Nanobody designs against DnaK

The target is the bacterial chaperone protein DnaK.

Target sequence: MTMIGIDLGTTNSLCAYWDNDKPVIIPNVLGKHLTPSVVSVDDTGEILVGQIAQERLITHPGLTAAAFKRYMGTEKLYTMGSHVFTPEELSSFVLRALKADAEAYLGHPVTEAVISVPAYFNDTQRKATKRQLSWPDSKWSV

Starting nanobody, numbered sequentially along the chain: QVQLVESGGGLVQAGGSLRLSCAASGSIRFILSAGWYRQAPGKQRELVAAITSSGITRYADSVKGRFTLSRDNAKNTVYLQMNSLKPEDTAVYYCNVESLGSYWGQGTQVTVSS

Modelled complex:
Amino acid sequence: MTMIGIDLGTTNSLCAYWDNDKPVIIPNVLGKHLTPSVVSVDDTGEILVGQIAQERLITHPGLTAAAFKRYMGTEKLYTMGSHVFTPEELSSFVLRALKADAEAYLGHPVTEAVISVPAYFNDTQRKATKRQLSWPDSKWSV
Amino acid sequence: QVQLVESGGGLVQAGGSLRLSCAASGSIRFILSAGWYRQAPGKQRELVAAITSSGITRYADSVKGRFTLSRDNAKNTVYLQMNSLKPEDTAVYYCNVESLGSYWGQGTQVTVSS
Repeated sequence: MTMIGIDLGTTNSLCAYWDNDKPVIIPNVLGKHLTPSVVSVDDTGEILVGQIAQERLITHPGLTAAAFKRYMGTEKLYTMGSHVFTPEELSSFVLRALKADAEAYLGHPVTEAVISVPAYFNDTQRKATKRQLSWPDSKWSV
Repeated sequence: QVQLVESGGGLVQAGGSLRLSCAASGSIRFILSAGWYRQAPGKQRELVAAITSSGITRYADSVKGRFTLSRDNAKNTVYLQMNSLKPEDTAVYYCNVESLGSYWGQGTQVTVSS
């Protein structure tokens, strides 16, 4: 099983895996190395992440959120249409989108991940991040 | 708790077609991706086709041009149309949906005889 590393950034996120002891950046499905840390909810309630969501900051600002990583562990809520999300839930959508892009690139399921989080995260925030990644039998570090 | 139910598998001769269906037993909110994986005996489970949160559908190289992923406008069903089937397509096919959680079906057997 391939272990991936995810850098969850405030503005952009990226994913990599190990190839012969060297990290290799995994391109997203658009062929880019960086994925904007942006989430949008479309008209059907489905989640858009990355470049397509970033474009919606202008066209659908009431359905789109960005820069939510800096508010993890706070009481901030994001109202996006009829939905309300925490910063942790929005960050989880970015993490899961990167996992799906990695699986598309690698051609198989990914069950282990190392995830970088801000240094100011306390134990509760680190545990909340792990709970949002519900991979059965998965091993990951926050 | 939502369950994914696959159907449409079975035995087919090489060159034939099958259509797999995956239905959710209830609503799955906030879908990021949906698609199909397969696993042959003694092999690692591999991606066949998936639509991701970018809106783009990805296919394994081995199935491009032969398989088509689609989603019914009724919104609870994902299909995999498999044409020009080959014996190497023989596997258990699993439906997968990613949202706030990961959902997998129990799998449906596809057997392609020569």

Every structure and binding outcome here is a computational prediction, not a measurement.

Design 1. The edit is asparagine in place of the binder's Arg58, a CDR2 residue lying against target Val29 and Ala104. Calculations indicate that it favors complex formation, and this design becomes the template. Asn58 keeps both contacts, while binder Ile31 trades a backbone hydrogen bond with target Ile47 for one with Glu46. A small, neutral side chain may suit this nonpolar spot better than a long, charged one.

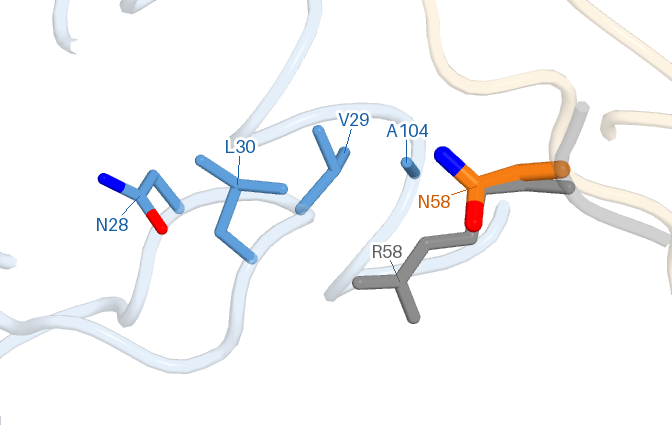
Asparagine in place of Arg58 near target Val29, Leu30 and Ala104, with the old side chain gray, the new one orange and target residues blue. These views use one predicted model apiece and draw its polar contacts as dashes; the text follows the consensus of the predictions, so the two can differ.

Design 2. Arginine goes in place of Ile56, which touches target Val29 and Leu30, and isoleucine in place of CDR3's Leu100, which touches target Glu89 and Phe93. Predicted direction of binding: downward. Arg56 loses Val29, and Ile100 keeps only its backbone hydrogen bond to target Arg96. Either loss of packing could be responsible.

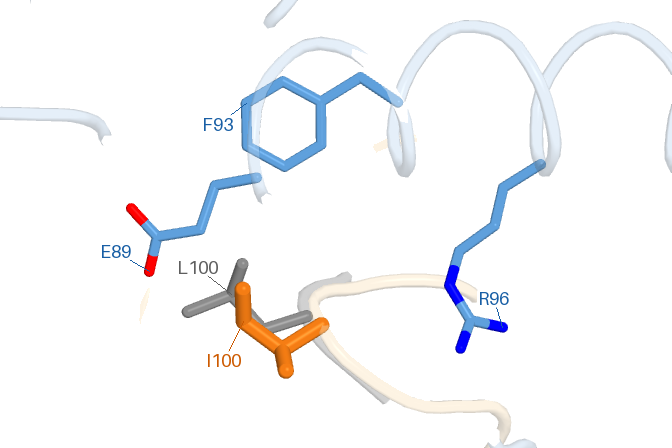
Isoleucine in place of Leu100, with target Glu89, Phe93 and Arg96.

Design 3. Tyrosine goes in place of both Asn58, beside target Val29 and Ala104, and CDR3's Gly101, which grazes target Arg96. Should these edits be made, recognition is expected to continue about unaltered, so the template stays. Tyr58 retains only Ala104, and Tyr101 adds no firm contact. Gains in CDR1 may offset losses in the framework.

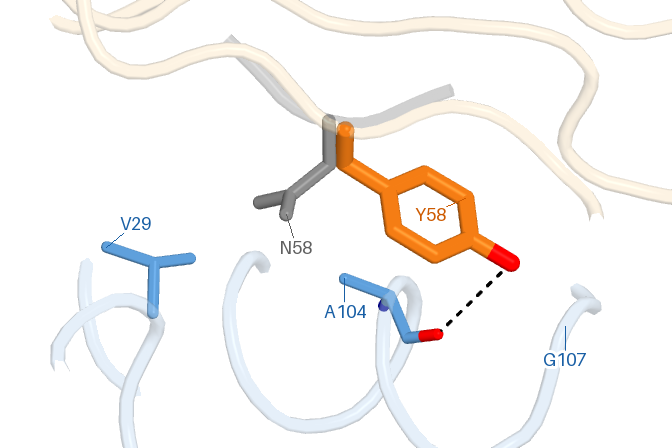
Tyrosine in place of Asn58, with target Val29, Ala104 and Gly107.

Design 4. The edits are tryptophan in place of Asn58, again beside target Val29 and Ala104, and isoleucine in place of CDR3's Ser102, which brushes target Arg96 and Lys99. Predicted affinity turns out far lower. No reliable binding arrangement emerges. The added bulk may be hard to fit, but neither edit can be singled out.

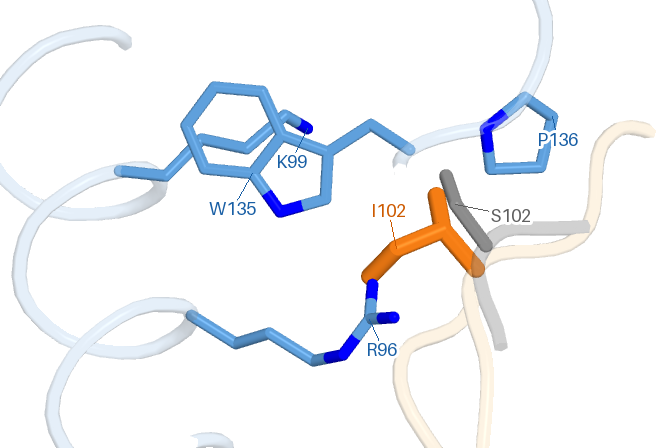
Isoleucine in place of Ser102, overlaid on the template's pose, with target Arg96, Lys99, Trp135 and Pro136.

Design 5. In CDR1, phenylalanine goes in place of Leu32, which sits against target Ile47, Phe93 and Arg96, and threonine in place of Ser33, which skims target Ala100. Calculations indicate that the pair strongly disfavors complex formation. The nanobody cannot be placed with confidence. A ring may overfill the space at position 32, though threonine could also contribute.

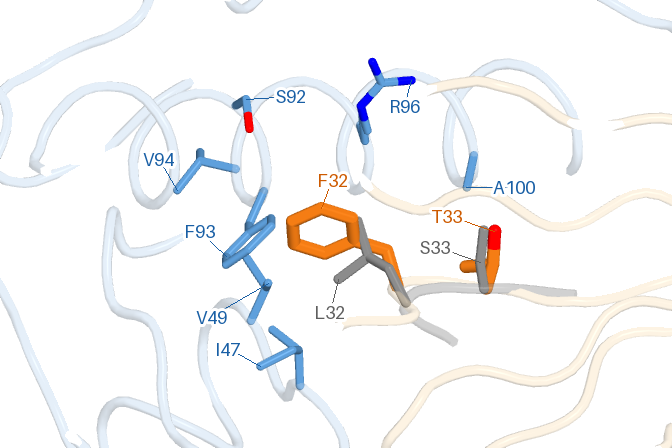
Phenylalanine in place of Leu32 and threonine in place of Ser33, overlaid on the template's pose, with target Ile47, Phe93, Arg96 and Ala100.

Design 6. The edits are glycine in place of CDR2's Ser53, aspartate in place of CDR3's Glu98 and lysine in place of Leu100. On the target, Ser53 touches Leu48 and Val49, Glu98 forms salt bridges with Arg96 and Lys99, and Leu100 touches Glu89 and Phe93. Predicted direction of binding: downward. Gly53 keeps only a backbone bond to Val49, and Asp98, probably too short, loses the bridges. Lys100 pairs with Glu89 but leaves Phe93.

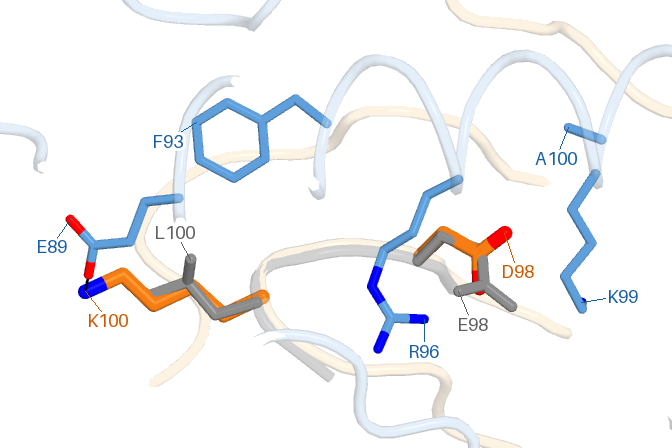
Lysine in place of Leu100 and aspartate in place of Glu98, with target Glu89, Phe93, Arg96 and Lys99.

Design 7. The edit is valine in place of Ser102, at the fringe of target Arg96 and Lys99. Should it be made, recognition is predicted to deteriorate sharply. Val102 only grazes Arg96, and binder Glu98 loses its salt bridge to that residue. In this template, valine seems to disturb a nearby charge pair without gaining any packing.

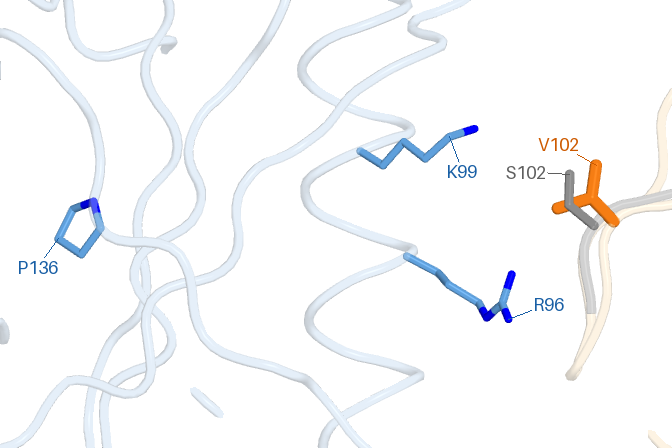
Valine in place of Ser102, with target Arg96, Lys99 and Pro136.

Design 8. Glycine goes in place of Glu98, the salt-bridge partner of target Arg96 and Lys99. Predicted affinity turns out far lower, and no dependable complex is found. As with aspartate, the likely lesson is that this positive patch needs a carboxylate with enough reach.

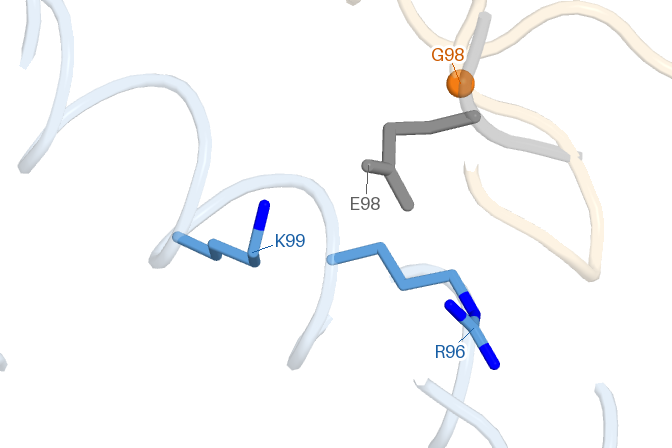
Glycine in place of Glu98, with target Arg96 and Lys99.

Design 9. Tryptophan goes in place of CDR1's Phe30, nestled among target Ile47, His83, Phe85 and Phe93, and phenylalanine in place of Leu100, against target Glu89 and Phe93. Calculations indicate that these edits strongly disfavor complex formation. Both rings keep the old contacts, and Trp30 adds target Val41 and Gly45, although binder Trp104 leaves target Pro109. The contacts do not readily explain so large a drop.

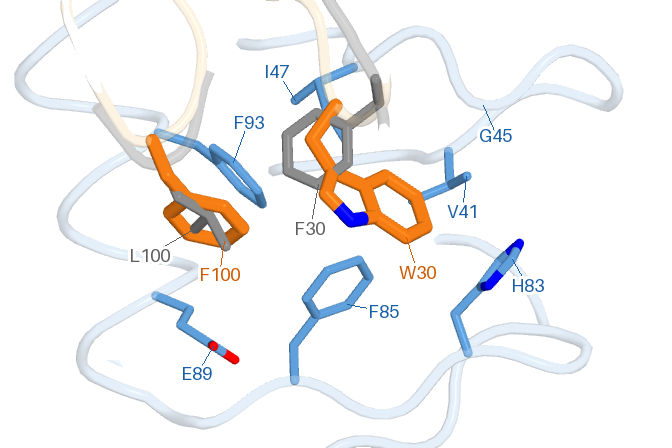
Tryptophan in place of Phe30 and phenylalanine in place of Leu100, with target Ile47, His83, Phe85, Glu89 and Phe93.

Design 10. The edits are isoleucine in place of Leu32, against target Ile47, Phe93 and Arg96, and valine in place of Ser102, loosely beside target Arg96 and Lys99. Predicted direction of binding: upward, making this the new template. Ile32 adds target Ala97, Val102 now meets target Trp135, and binder Glu98 keeps its bridges while resting against Arg96. Only Ile32 separates this from design 7, so its shape probably seats the binder in a way that accommodates valine.

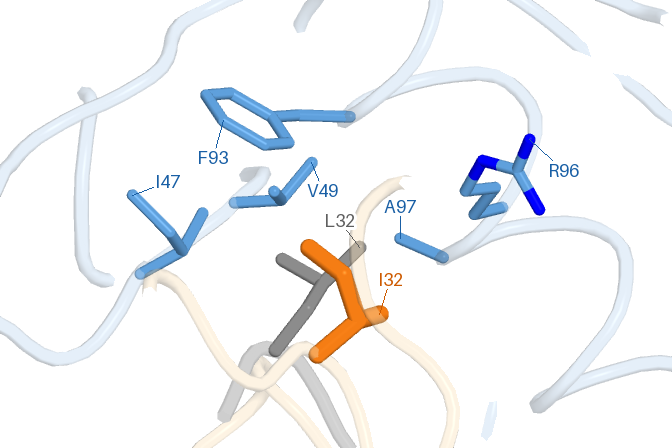
Isoleucine in place of Leu32, with target Ile47, Phe93, Arg96 and Ala97.

Design 11. Arginine goes in place of Leu100, which in this template rests on target Phe93. Should the edit be made, recognition is expected to deteriorate sharply. Like lysine earlier, Arg100 bridges to target Glu89 and abandons Phe93. An exposed charge pair apparently cannot replace this hydrophobic contact.

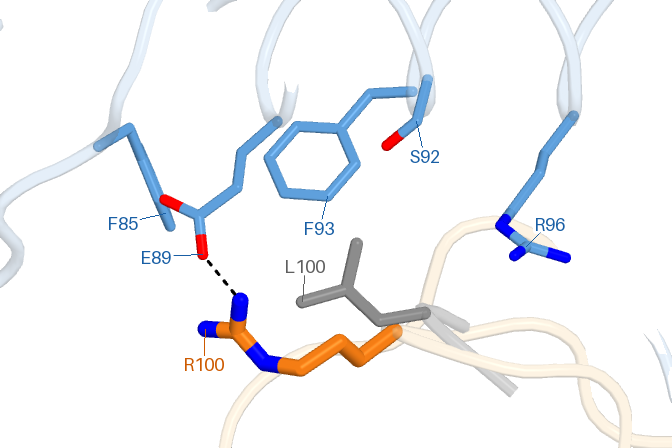
Arginine in place of Leu100, with target Glu89, Phe93 and Arg96.

Design 12. The edit is lysine in place of CDR1's Arg29, which only brushes target His83. Predicted affinity turns out far lower. Lys29 makes no lasting contact with the target. The charge is unchanged, and losing so faint a contact does not explain the size of the effect.

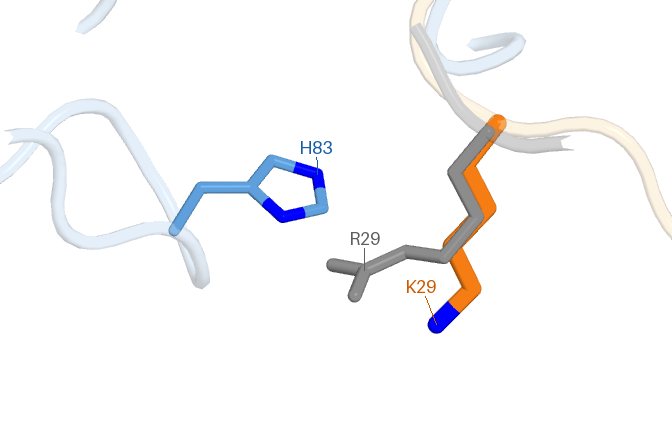
Lysine in place of Arg29, with target His83.

Design 13. Glycine goes in place of CDR1's Ile31, lightly touching target Glu46 and Ile47, and arginine in place of CDR2's Ser54, lightly touching target Val29, Val49 and Ile52. Calculations indicate that the pair strongly disfavors complex formation. The binder's placement becomes uncertain. Glycine may loosen the loop, or arginine may crowd a nonpolar surface.

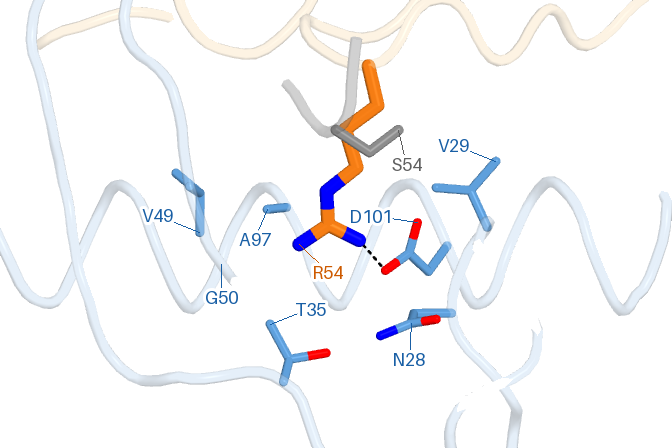
Arginine in place of Ser54, with target Val29, Val49 and Asp101.

Design 14. Asparagine goes in place of Ile32, set against target Ile47, Phe93, Arg96 and Ala97, and alanine in place of Glu98, bridged to target Arg96 and Lys99. Predicted direction of binding: steeply downward. No trustworthy arrangement appears, plausibly because one edit brings a polar group into a hydrophobic site and the other removes a complementary charge.

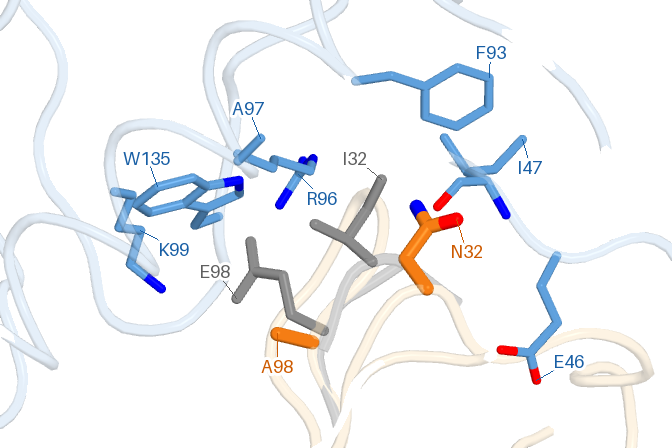
Asparagine in place of Ile32 and alanine in place of Glu98, overlaid on the template's pose, with target Ile47, Phe93, Arg96 and Lys99.

Design 15. The edit is tyrosine in place of Ile31, which skims target Glu46 and Ile47. Should it be made, recognition is predicted to deteriorate sharply. The complex cannot be modelled confidently. With glycine also faring poorly in design 13, isoleucine's branched shape may help hold CDR1 in position.

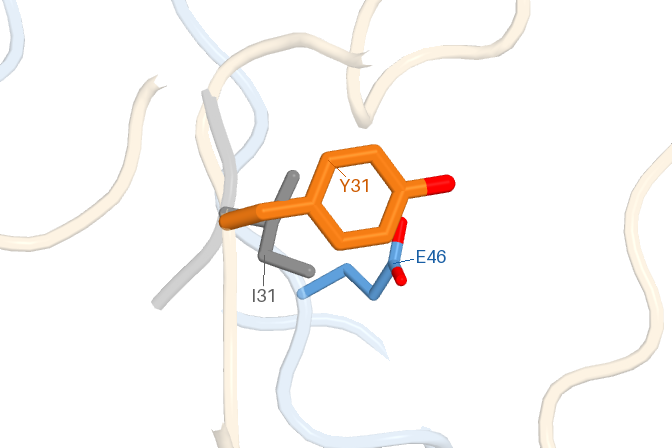
Tyrosine in place of Ile31, overlaid on the template's pose, with target Glu46.

Design 16. The edits are valine in place of Ser33, glycine in place of Ser99 and tyrosine in place of Gly101. Ser33 grazes target Ala100, while in CDR3 Ser99 makes a backbone hydrogen bond to target Arg96 and Gly101 brushes that same residue. Predicted affinity turns out higher, and this becomes the template. Val33 sits firmly against Ala100, Gly99 keeps the bond, and Tyr101 remains peripheral. Elsewhere, binder Phe30 bonds to the backbone of target Gly45, Ser53 shifts its hydrogen bond from target Val49 to Ile47, and framework Lys75 pairs with target Asp42. Better nonpolar packing may help, but no edit is isolated.

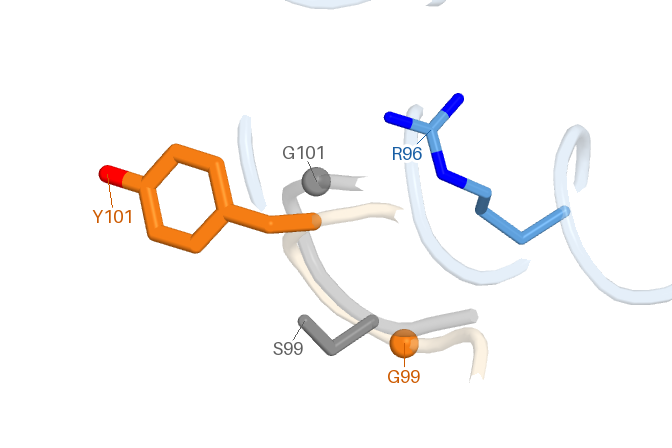
Tyrosine in place of Gly101 and glycine in place of Ser99, with target Arg96.

Design 17. Isoleucine goes in place of Leu100, here touching target Glu89 and Phe93. Calculations indicate that it disfavors complex formation. Ile100 keeps Phe93 and the backbone bond to target Arg96, but exchanges Glu89 for target Trp135. Since every replacement tried here accompanies a predicted decline, leucine's particular shape seems to matter beyond being hydrophobic.

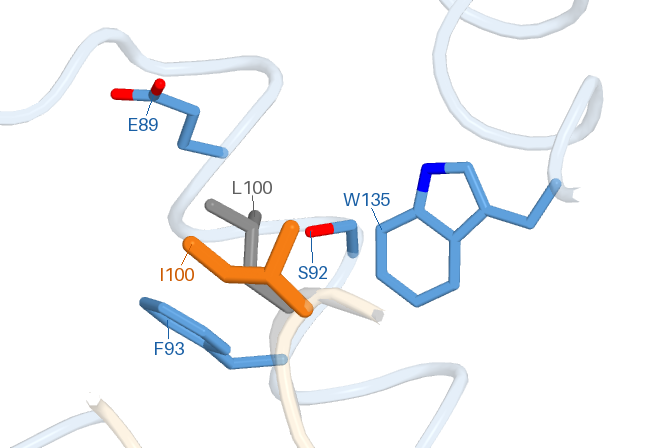
Isoleucine in place of Leu100, with target Glu89, Phe93 and Trp135.

Design 18. Arginine goes in place of Ser53, which touches target Glu46 and bonds to the backbone of Ile47, and methionine in place of Tyr101, which skims target Arg96. Predicted direction of binding: steeply downward. Arg53 moves to target Val49 and bridges to Asp101, while Met101 stays marginal. Binder Ile32, Ile56 and Lys75 lose hold of target Arg96, Leu30 and Asp42, respectively, suggesting that the new bridge comes with a poorer overall fit.

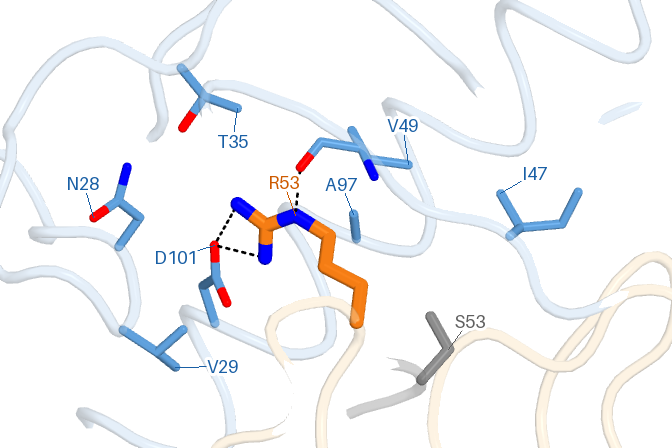
Arginine in place of Ser53, with target Ile47, Val49 and Asp101.

Design 16 is the best overall, with a confidently modelled interface and far better predicted binding than the start. It carries forward Asn58, Ile32, Val102, Val33, Gly99 and Tyr101.

Final sequence: QVQLVESGGGLVQAGGSLRLSCAASGSIRFIIVAGWYRQAPGKQRELVAAITSSGITNYADSVKGRFTLSRDNAKNTVYLQMNSLKPEDTAVYYCNVEGLYVYWGQGTQVTVSS

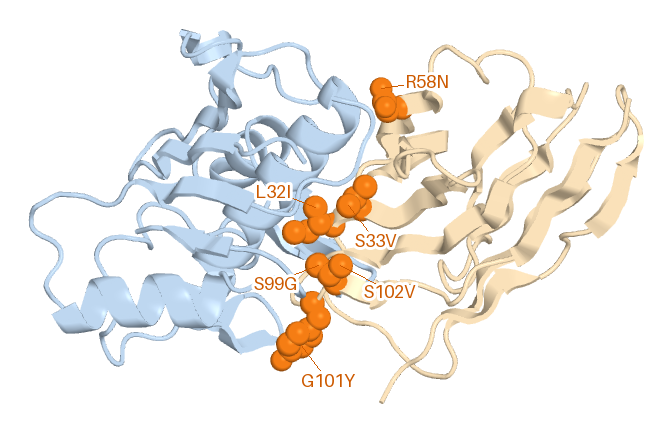
The whole final complex, with the target pale blue, the binder pale orange and side chains that differ from the start as orange spheres.

The predictions favor closely fitted hydrophobic side chains around target Ile47 and Phe93: binder Phe30, Ile32 and Leu100, with Ile31 kept alongside and Val33 against target Ala100. They favor a long acidic side chain at binder position 98, facing the target's Arg96 and Lys99, although only the Lys99 bridge persists in the final model. In CDR2 they favor small, polar Ser53 and Asn58, with nonpolar Ile56 against target Val29 and Leu30. The framework contributes too, with Arg71 and Lys75 meeting the target's acidic Glu46 and Asp42, and Tyr37 and Leu47 meeting its Glu103 and Ala104.

The predictions argue against larger rings at binder positions 30 to 32, against replacing Arg29, and against salt bridges gained at the cost of packing. They support valine at position 102 only in the company of Ile32.